Scientist: The target is a DUF4878 domain-containing protein from Solirubrobacter, possibly one domain of it: MRRAFLAAPVIALLVSGCGTAQEASDTQFKDTEQQQVAKVVDELSTAAARGNTEKICNDILASQLKTEIKNAGSDCVTEIDRVIKDASDYDLDVTDVKVTGTSATAKVQQGDDTKNIATFSFIKEKGAWRASALGGA

The starting minibinder is: NKLELIEEHRKNKKKSFLDALIFLTLAASGGNFSDSEAESFVDKAVEKGMFEEKMELSEKEPFYRNLRPYFIAFLQ

Here is the predicted structure of the unmutated complex.
């Protein structure tokens, strides 16, 4: 029989907004101080990915490391900006944290590369953990 | 297109973030690192393709001058 059906297109507009604000709340460390140190590494990774050199220099690096950069003839913002511009993958994974009083170390891995691991050093300054060395040991 | 191939090659040879942070820490130490630490860093950097033969940082960037002997000896 001759009947043309113009079915109105059903636009399913519902695919969006399904609660995908995923919090990568990784707490593989049970100790509060270990969790705080691991969080500093995560914040370093996030700030670098956003190009936020001032957050890294003001909130993440220890005063000793910034002083060493100055004594070597530069400044923190200049050198962190260079590091960020030279890299394209800012993912860092913490695999081990050891806390001794107001000092700590962590094993830090570049993304999934199990062959690219360094030891970071941390010191607690005014109640906040800060990175005092970013490998080199 | 040669320009596109050059751009891809440069992207693939970018330093890892972790290795660049290590490099910054070594340069900031003012030469307070062992030969073993420096050698380990240079070996890692070459394995990852981090340093190019035409890298000028050690000559033109006073901040990195403490690492210059290792770059020159290794990259030449």
């Amino acid at each position: 029989m001759r009947r043309a059906f113009l079915a109105a297109p059903v636009i399913a507009l519902l695919v969006s907004g399904c609660g995908t604000a995923q919090e990568a709340s990784d707490t593989q460390f049970k100790d509060t101080e270990q969790q705080q140190v691991a969080k500093v590494v995560d914040e370093l990774s996030t700030a670098a990915a956003r190009g936020n050199t001032e957050k890294i220099c003001n909130d993440i690096l220890a005063s000793q490391l910034k002083t060493e950069i100055k004594n070597a003839g530069s400044d923190c913002v200049t050198e962190i900006d260079r590091v960020i511009k030279d890299a394209s993958d800012y993912d860092l994974d913490v695999t081990d944290v050891k806390v001794t009083g107001t000092s700590a170390t962590a094993k830090v891995q570049q993304g999934d590369d199990t062959k690219n691991i360094a030891t970071f050093s941390f010191i607690k300054e005014k109640g906040a953990w800060r990175a005092s060395a970013l490998g080199g040991a | 297109n040669k320009l596109e191939l050059i751009e891809e090659h440069r992207k693939n040879k970018k330093k890892s973030f972790l290795d660049a942070l290590i490099f910054l820490t070594l340069a900031a130490s003012g030469g307070n690192f062992s030969d073993s630490e420096a050698e380990s860093f240079v070996d890692k950097a070459v394995e990852k393709g981090m340093f190019e033969e035409k890298m000028e940082l050690s000559e033109k960037e006073p901040f990195y001058r403490n690492l210059r002997p290792y770059f020159i000896a290794f990259l030449q």

What is the site like?

Colleague: The binder's second helix lies across hydrophobic target residues, including Val83, Leu92 and Leu134, with charged ones around the rim. All structures and outcomes here are computed, not measured.

Scientist: The first candidate changes the binder's lysine 48 to arginine, leucine 57 to valine and proline 62 to methionine. Lys48 salt-bridges target Asp113, Leu57 grazes target Arg82, and Pro62 has no steady partner. Gain, loss or no change?

Colleague: A predicted loss. No reliable complex emerges, and no single mutation can be blamed.

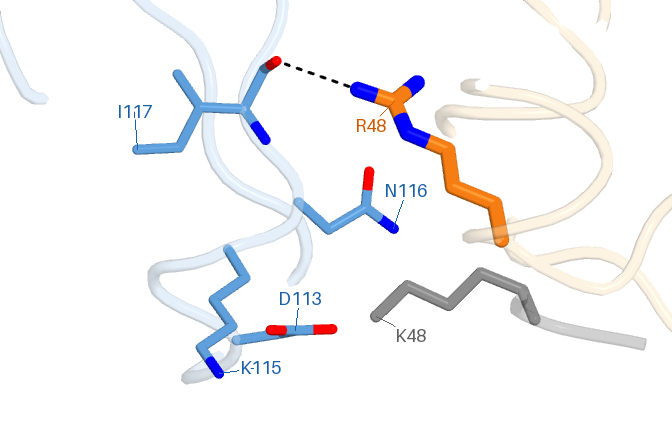
Lysine 48 to arginine near target Asp113 and Asn116, with the old side chain gray, the new orange and the target blue. These views use one predicted model apiece and draw its polar contacts as dashes; the text goes by what most predictions agree on, which may be fewer bonds.

Scientist: Binder Glu53, in the fourth helix, makes no lasting target contact. Is the binder worse after glutamate 53 to asparagine?

Colleague: No, it is predicted to bind far better, and becomes the parent. Asn53 only brushes target Asp86, but binder Lys15 gains a backbone hydrogen bond with target Asp89. Removing a negative charge near Asp86 may ease repulsion.

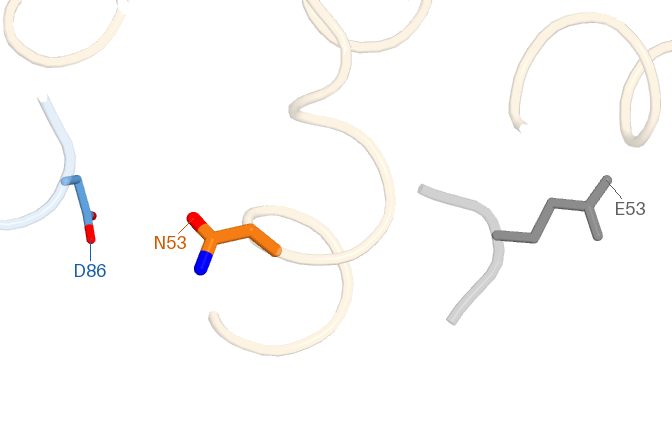
Glutamate 53 to asparagine near target Asp86, with the old binder laid onto the new pose.

Scientist: What's the outcome of isoleucine 22 to glutamate, threonine 25 to serine and lysine 44 to arginine? On the target, Ile22 touches Ala118 and Gly135, Thr25 touches Ala133 and Gly136 and hydrogen-bonds to Leu134's backbone, and Lys44 skims Asn116.

Colleague: A large predicted reduction. Ser25 keeps the hydrogen bond, Arg44 finds no steady partner, and Glu22 loses Ala118. A charge on that nonpolar patch may be costly, though it isn't isolated here.

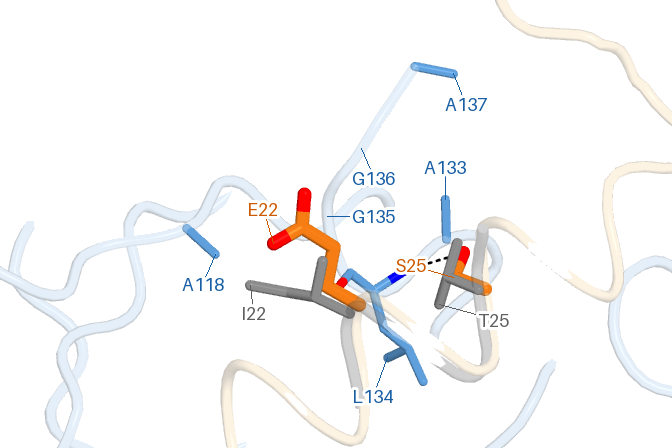
Threonine 25 to serine and isoleucine 22 to glutamate beside target Ala118, Leu134 and Gly135.

Scientist: Binder Ala20 rests against target Val83. How would binding shift with alanine 20 to glycine?

Colleague: It would likely weaken sharply. Glycine hardly reaches Val83, and its flexibility may also loosen the helix.

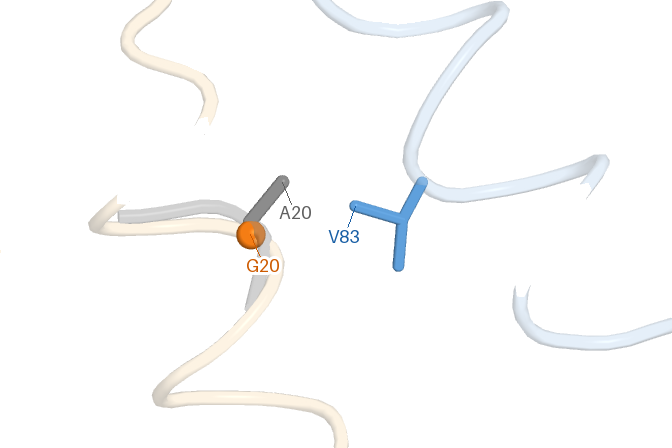
Alanine 20 to glycine beside target Val83.

Scientist: Binder Ala28, further along that helix, meets target Glu68. Does binding drop after alanine 28 to methionine?

Colleague: Yes, predicted binding falls steeply, with no dependable placement on the target. There may be too little room for a long side chain.

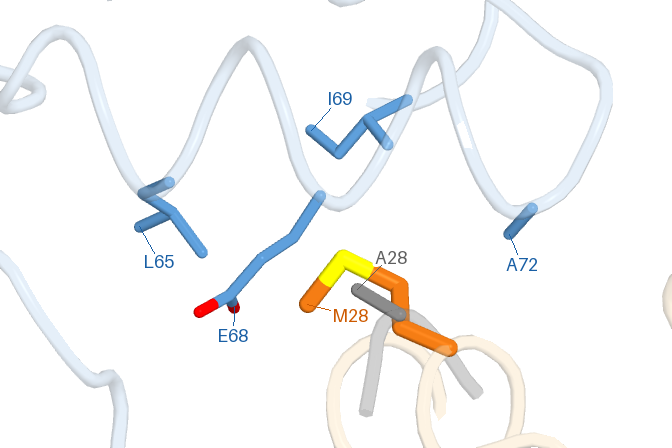
Alanine 28 to methionine near target Leu65, Glu68, Ile69 and Ala72.

Scientist: And alanine 28 to serine, at that same Glu68 contact: gain, loss or no change?

Colleague: A large predicted loss. Ser28 touches target Glu68 and Ile69, while binder Lys15 loses its backbone bonds to target Ser88 and Asp89. Size alone can't explain both results; alanine's nonpolar, helix-favoring character may matter too.

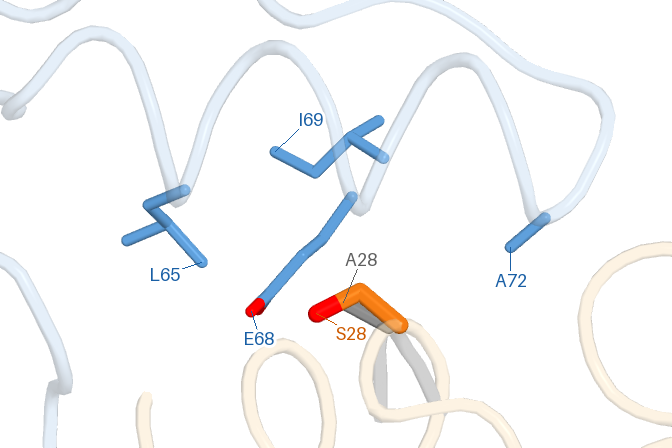
Alanine 28 to serine near target Glu68 and Ile69.

Scientist: Binder Leu18 nestles among target strand residues, including Leu92, Val108 and Phe120. Is leucine 18 to methionine worse than the parent?

Colleague: Yes, far worse in the prediction. Methionine keeps most contacts but loses Leu92, and binder Ser16 loses hydrogen bonds to target Gln110 and Asn116. Branched leucine probably fits this hollow better.

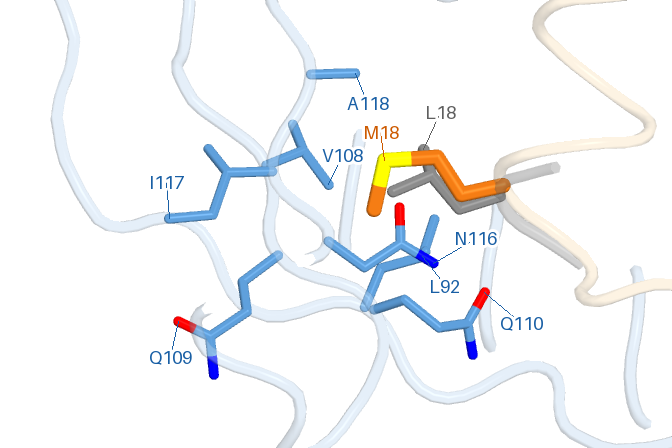
Leucine 18 to methionine among target Leu92, Val108, Gln110 and Ala118.

Scientist: What comes of aspartate 19 to isoleucine, threonine 25 to serine and lysine 44 to arginine? Asp19 hydrogen-bonds to target Asn116, which Lys44 grazes, and Thr25 bonds to target Leu134's backbone.

Colleague: A predicted improvement, so all three enter the parent. Ile19 leans on Asn116, Ser25 keeps its bond, and Arg44 hydrogen-bonds to Asn116 and target Ile117's backbone. Credit can't be divided, but the contrast casts more suspicion on the earlier Glu22.

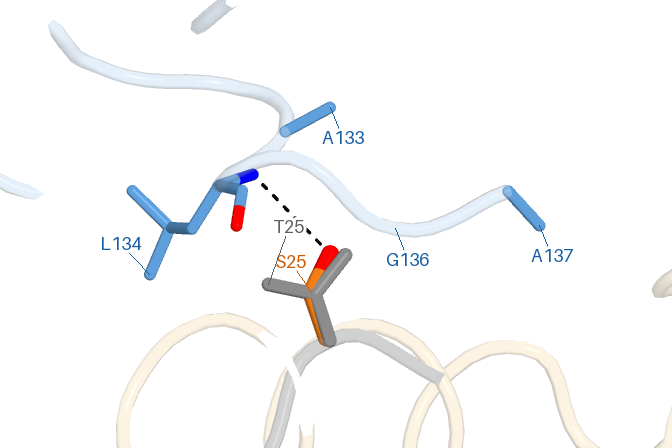
Threonine 25 to serine beside target Ala133, Leu134 and Gly136.

Scientist: How would binding respond to phenylalanine 17 to glutamate, alanine 27 to valine and glutamate 37 to tyrosine? Phe17 fills a target pocket lined by Leu44, Ala48, Val83, Ala87, Tyr90 and Leu92. Ala27 and Glu37 just brush target Ala72 and Ala137, respectively.

Colleague: It would likely weaken greatly, and no credible complex is predicted. Burying a charge in that greasy pocket is a plausible cause, though three things change.

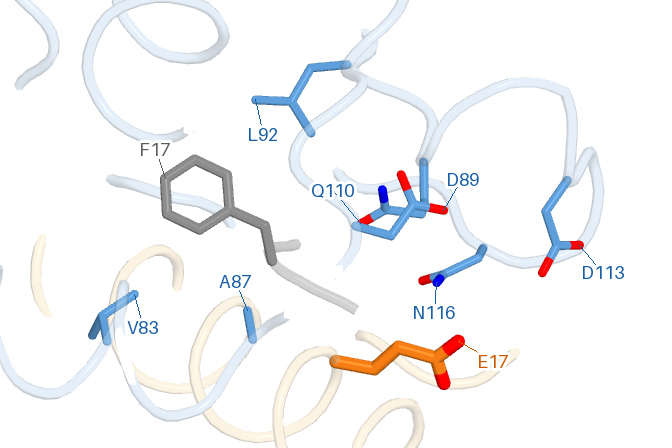
Phenylalanine 17 to glutamate near target Val83, Ala87 and Leu92, with the variant laid onto the earlier pose.

Scientist: Does binding go down after serine 25 to histidine, glutamate 37 to phenylalanine and lysine 48 to histidine? On the target, Ser25 bonds to Leu134, Glu37 skims Ala137, and Lys48 pairs with Asp113 and touches Asn116.

Colleague: No, predicted binding stays level, and the parent stands. His25 trades its hydrogen bond for packing across target Ala133, Leu134 and Gly136. Phe37 grazes target Gly135, and His48 retains only Asn116. New packing may offset the lost polar contacts.

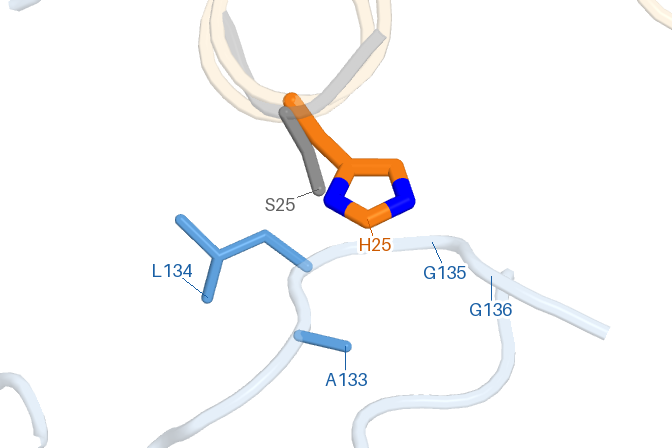
Serine 25 to histidine against target Ala133, Leu134 and Gly136.

Scientist: Take phenylalanine 17 to tryptophan, alanine 28 to proline and tyrosine 64 to serine. Phe17 occupies its pocket, Ala28 meets target Glu68 and Ile69, and Tyr64 touches target Arg82 and hydrogen-bonds to target Glu79. Gain, loss or no change?

Colleague: A large predicted loss, with no trustworthy pose. Tryptophan could overfill the pocket, proline could disrupt the helix, and serine is probably too short to replace tyrosine. Any might be responsible.

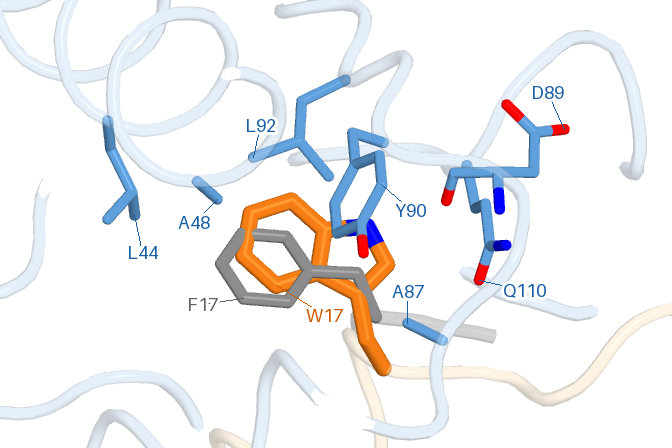
Phenylalanine 17 to tryptophan among target Leu44, Ala48, Tyr90 and Leu92.

Scientist: Is the binder worse with alanine 27 to valine, phenylalanine 33 to glutamate and phenylalanine 63 to leucine? On the target, Ala27 brushes Ala72, Phe33 brushes Ala137, and Phe63 covers Ile69, Ala72, Ser74 and Glu79.

Colleague: Yes, it is expected to be much worse, and its position is uncertain. Losing Phe63's broad ring may hurt, but Val27 has now appeared in two large losses and is also suspect.

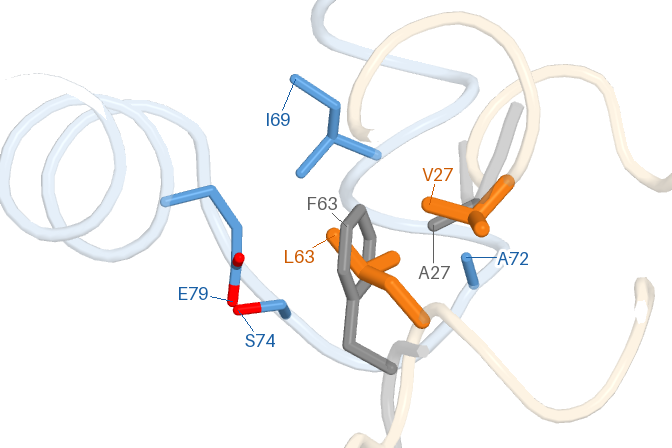
Phenylalanine 63 to leucine and alanine 27 to valine near target Ile69, Ala72, Ser74 and Glu79.

Scientist: What's the outcome of leucine 26 to methionine, asparagine 53 to phenylalanine and glutamate 61 to lysine? Leu26 lies on target Gly136 and Ala137, Asn53 grazes target Asp86, and Glu61 salt-bridges target Arg82.

Colleague: A predicted reduction. Met26 keeps only Gly136, Phe53 has no stable contact, and Lys61 puts a positive charge beside Arg82. That repulsion may contribute.

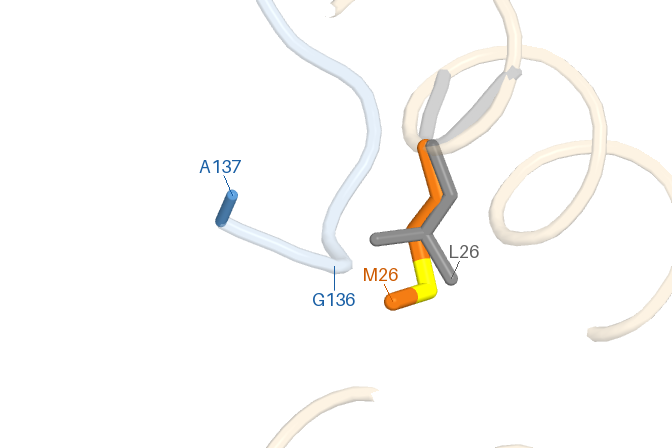
Leucine 26 to methionine beside target Gly136 and Ala137.

Scientist: Binder Leu21 presses against target Val83, Phe120 and Leu134. How would binding shift with leucine 21 to serine?

Colleague: It would likely weaken considerably. Serine reaches only Leu134, presumably leaving a gap in the hydrophobic center.

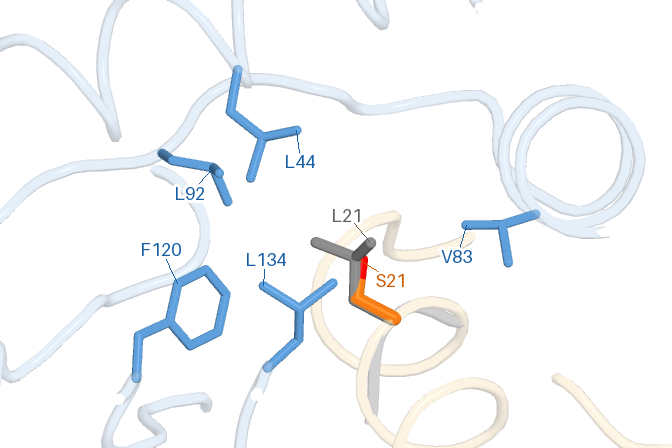
Leucine 21 to serine among target Val83, Phe120 and Leu134.

Scientist: Binder Lys48 has its salt bridge to target Asp113 and touches target Asn116. Does binding fall after lysine 48 to methionine?

Colleague: No, it is predicted to hold level, so the parent stays. Methionine only skims both residues. The salt bridge seems dispensable, as the histidine candidate also suggests.

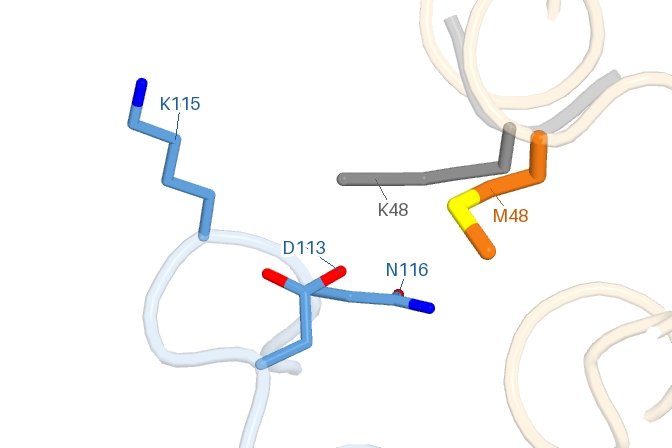
Lysine 48 to methionine near target Asp113 and Asn116.

Scientist: Binder Ser25 touches target Leu134 and bonds to its backbone. Gain, loss or no change from serine 25 to aspartate?

Colleague: A large predicted loss. Asp25 bonds to the backbone of target Leu134, Gly135 and Gly136, yet elsewhere binder Arg44 loses its bond to target Asn116, and binder Lys54 its salt bridge to target Asp86. Stripping water from a carboxylate may cost more than the added bonds repay.

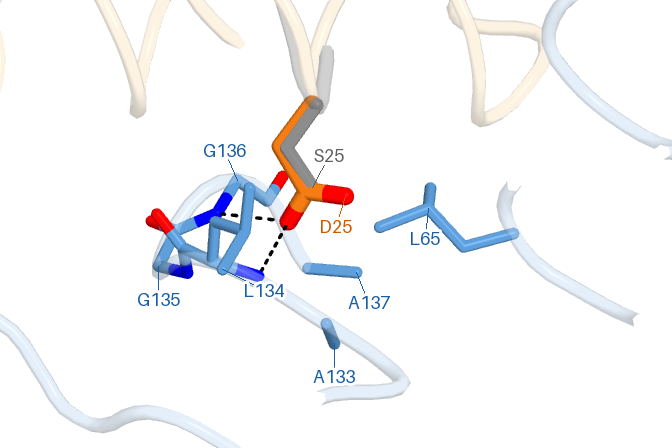
Serine 25 to aspartate beside target Leu134, Gly135 and Gly136.

Scientist: Which design comes out best?

Colleague: The one carrying Ile19, Ser25, Arg44 and Asn53. It has a confidently modelled interface and far better predicted binding than the start: NKLELIEEHRKNKKKSFLIALIFLSLAASGGNFSDSEAESFVDRAVEKGMFENKMELSEKEPFYRNLRPYFIAFLQ

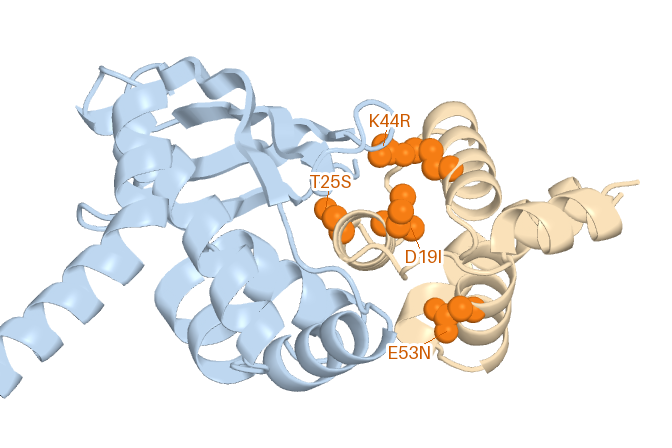
The final complex, with the target pale blue, the binder pale orange and side chains differing from the start as orange spheres.

Scientist: So what does this target want from a binder?

Colleague: The predictions favor a closely fitted hydrophobic helix: binder Phe17 in the pocket, leucines at 18 and 21, and alanines at 20 and 28. They favor an uncharged residue at 25, and probably a nonpolar one at 22.

At the rim, they favor the binder's Asn53 over glutamate near target Asp86, and its Ile19, Ser25 and Arg44 as a set, while position 48 needs no charge. Binder Glu61, Phe63 and Tyr64 look worth keeping against the target helix bearing Glu79 and Arg82, though none is changed alone. Avoid buried charges, like charges facing each other, and reshaping the central side chains, even conservatively.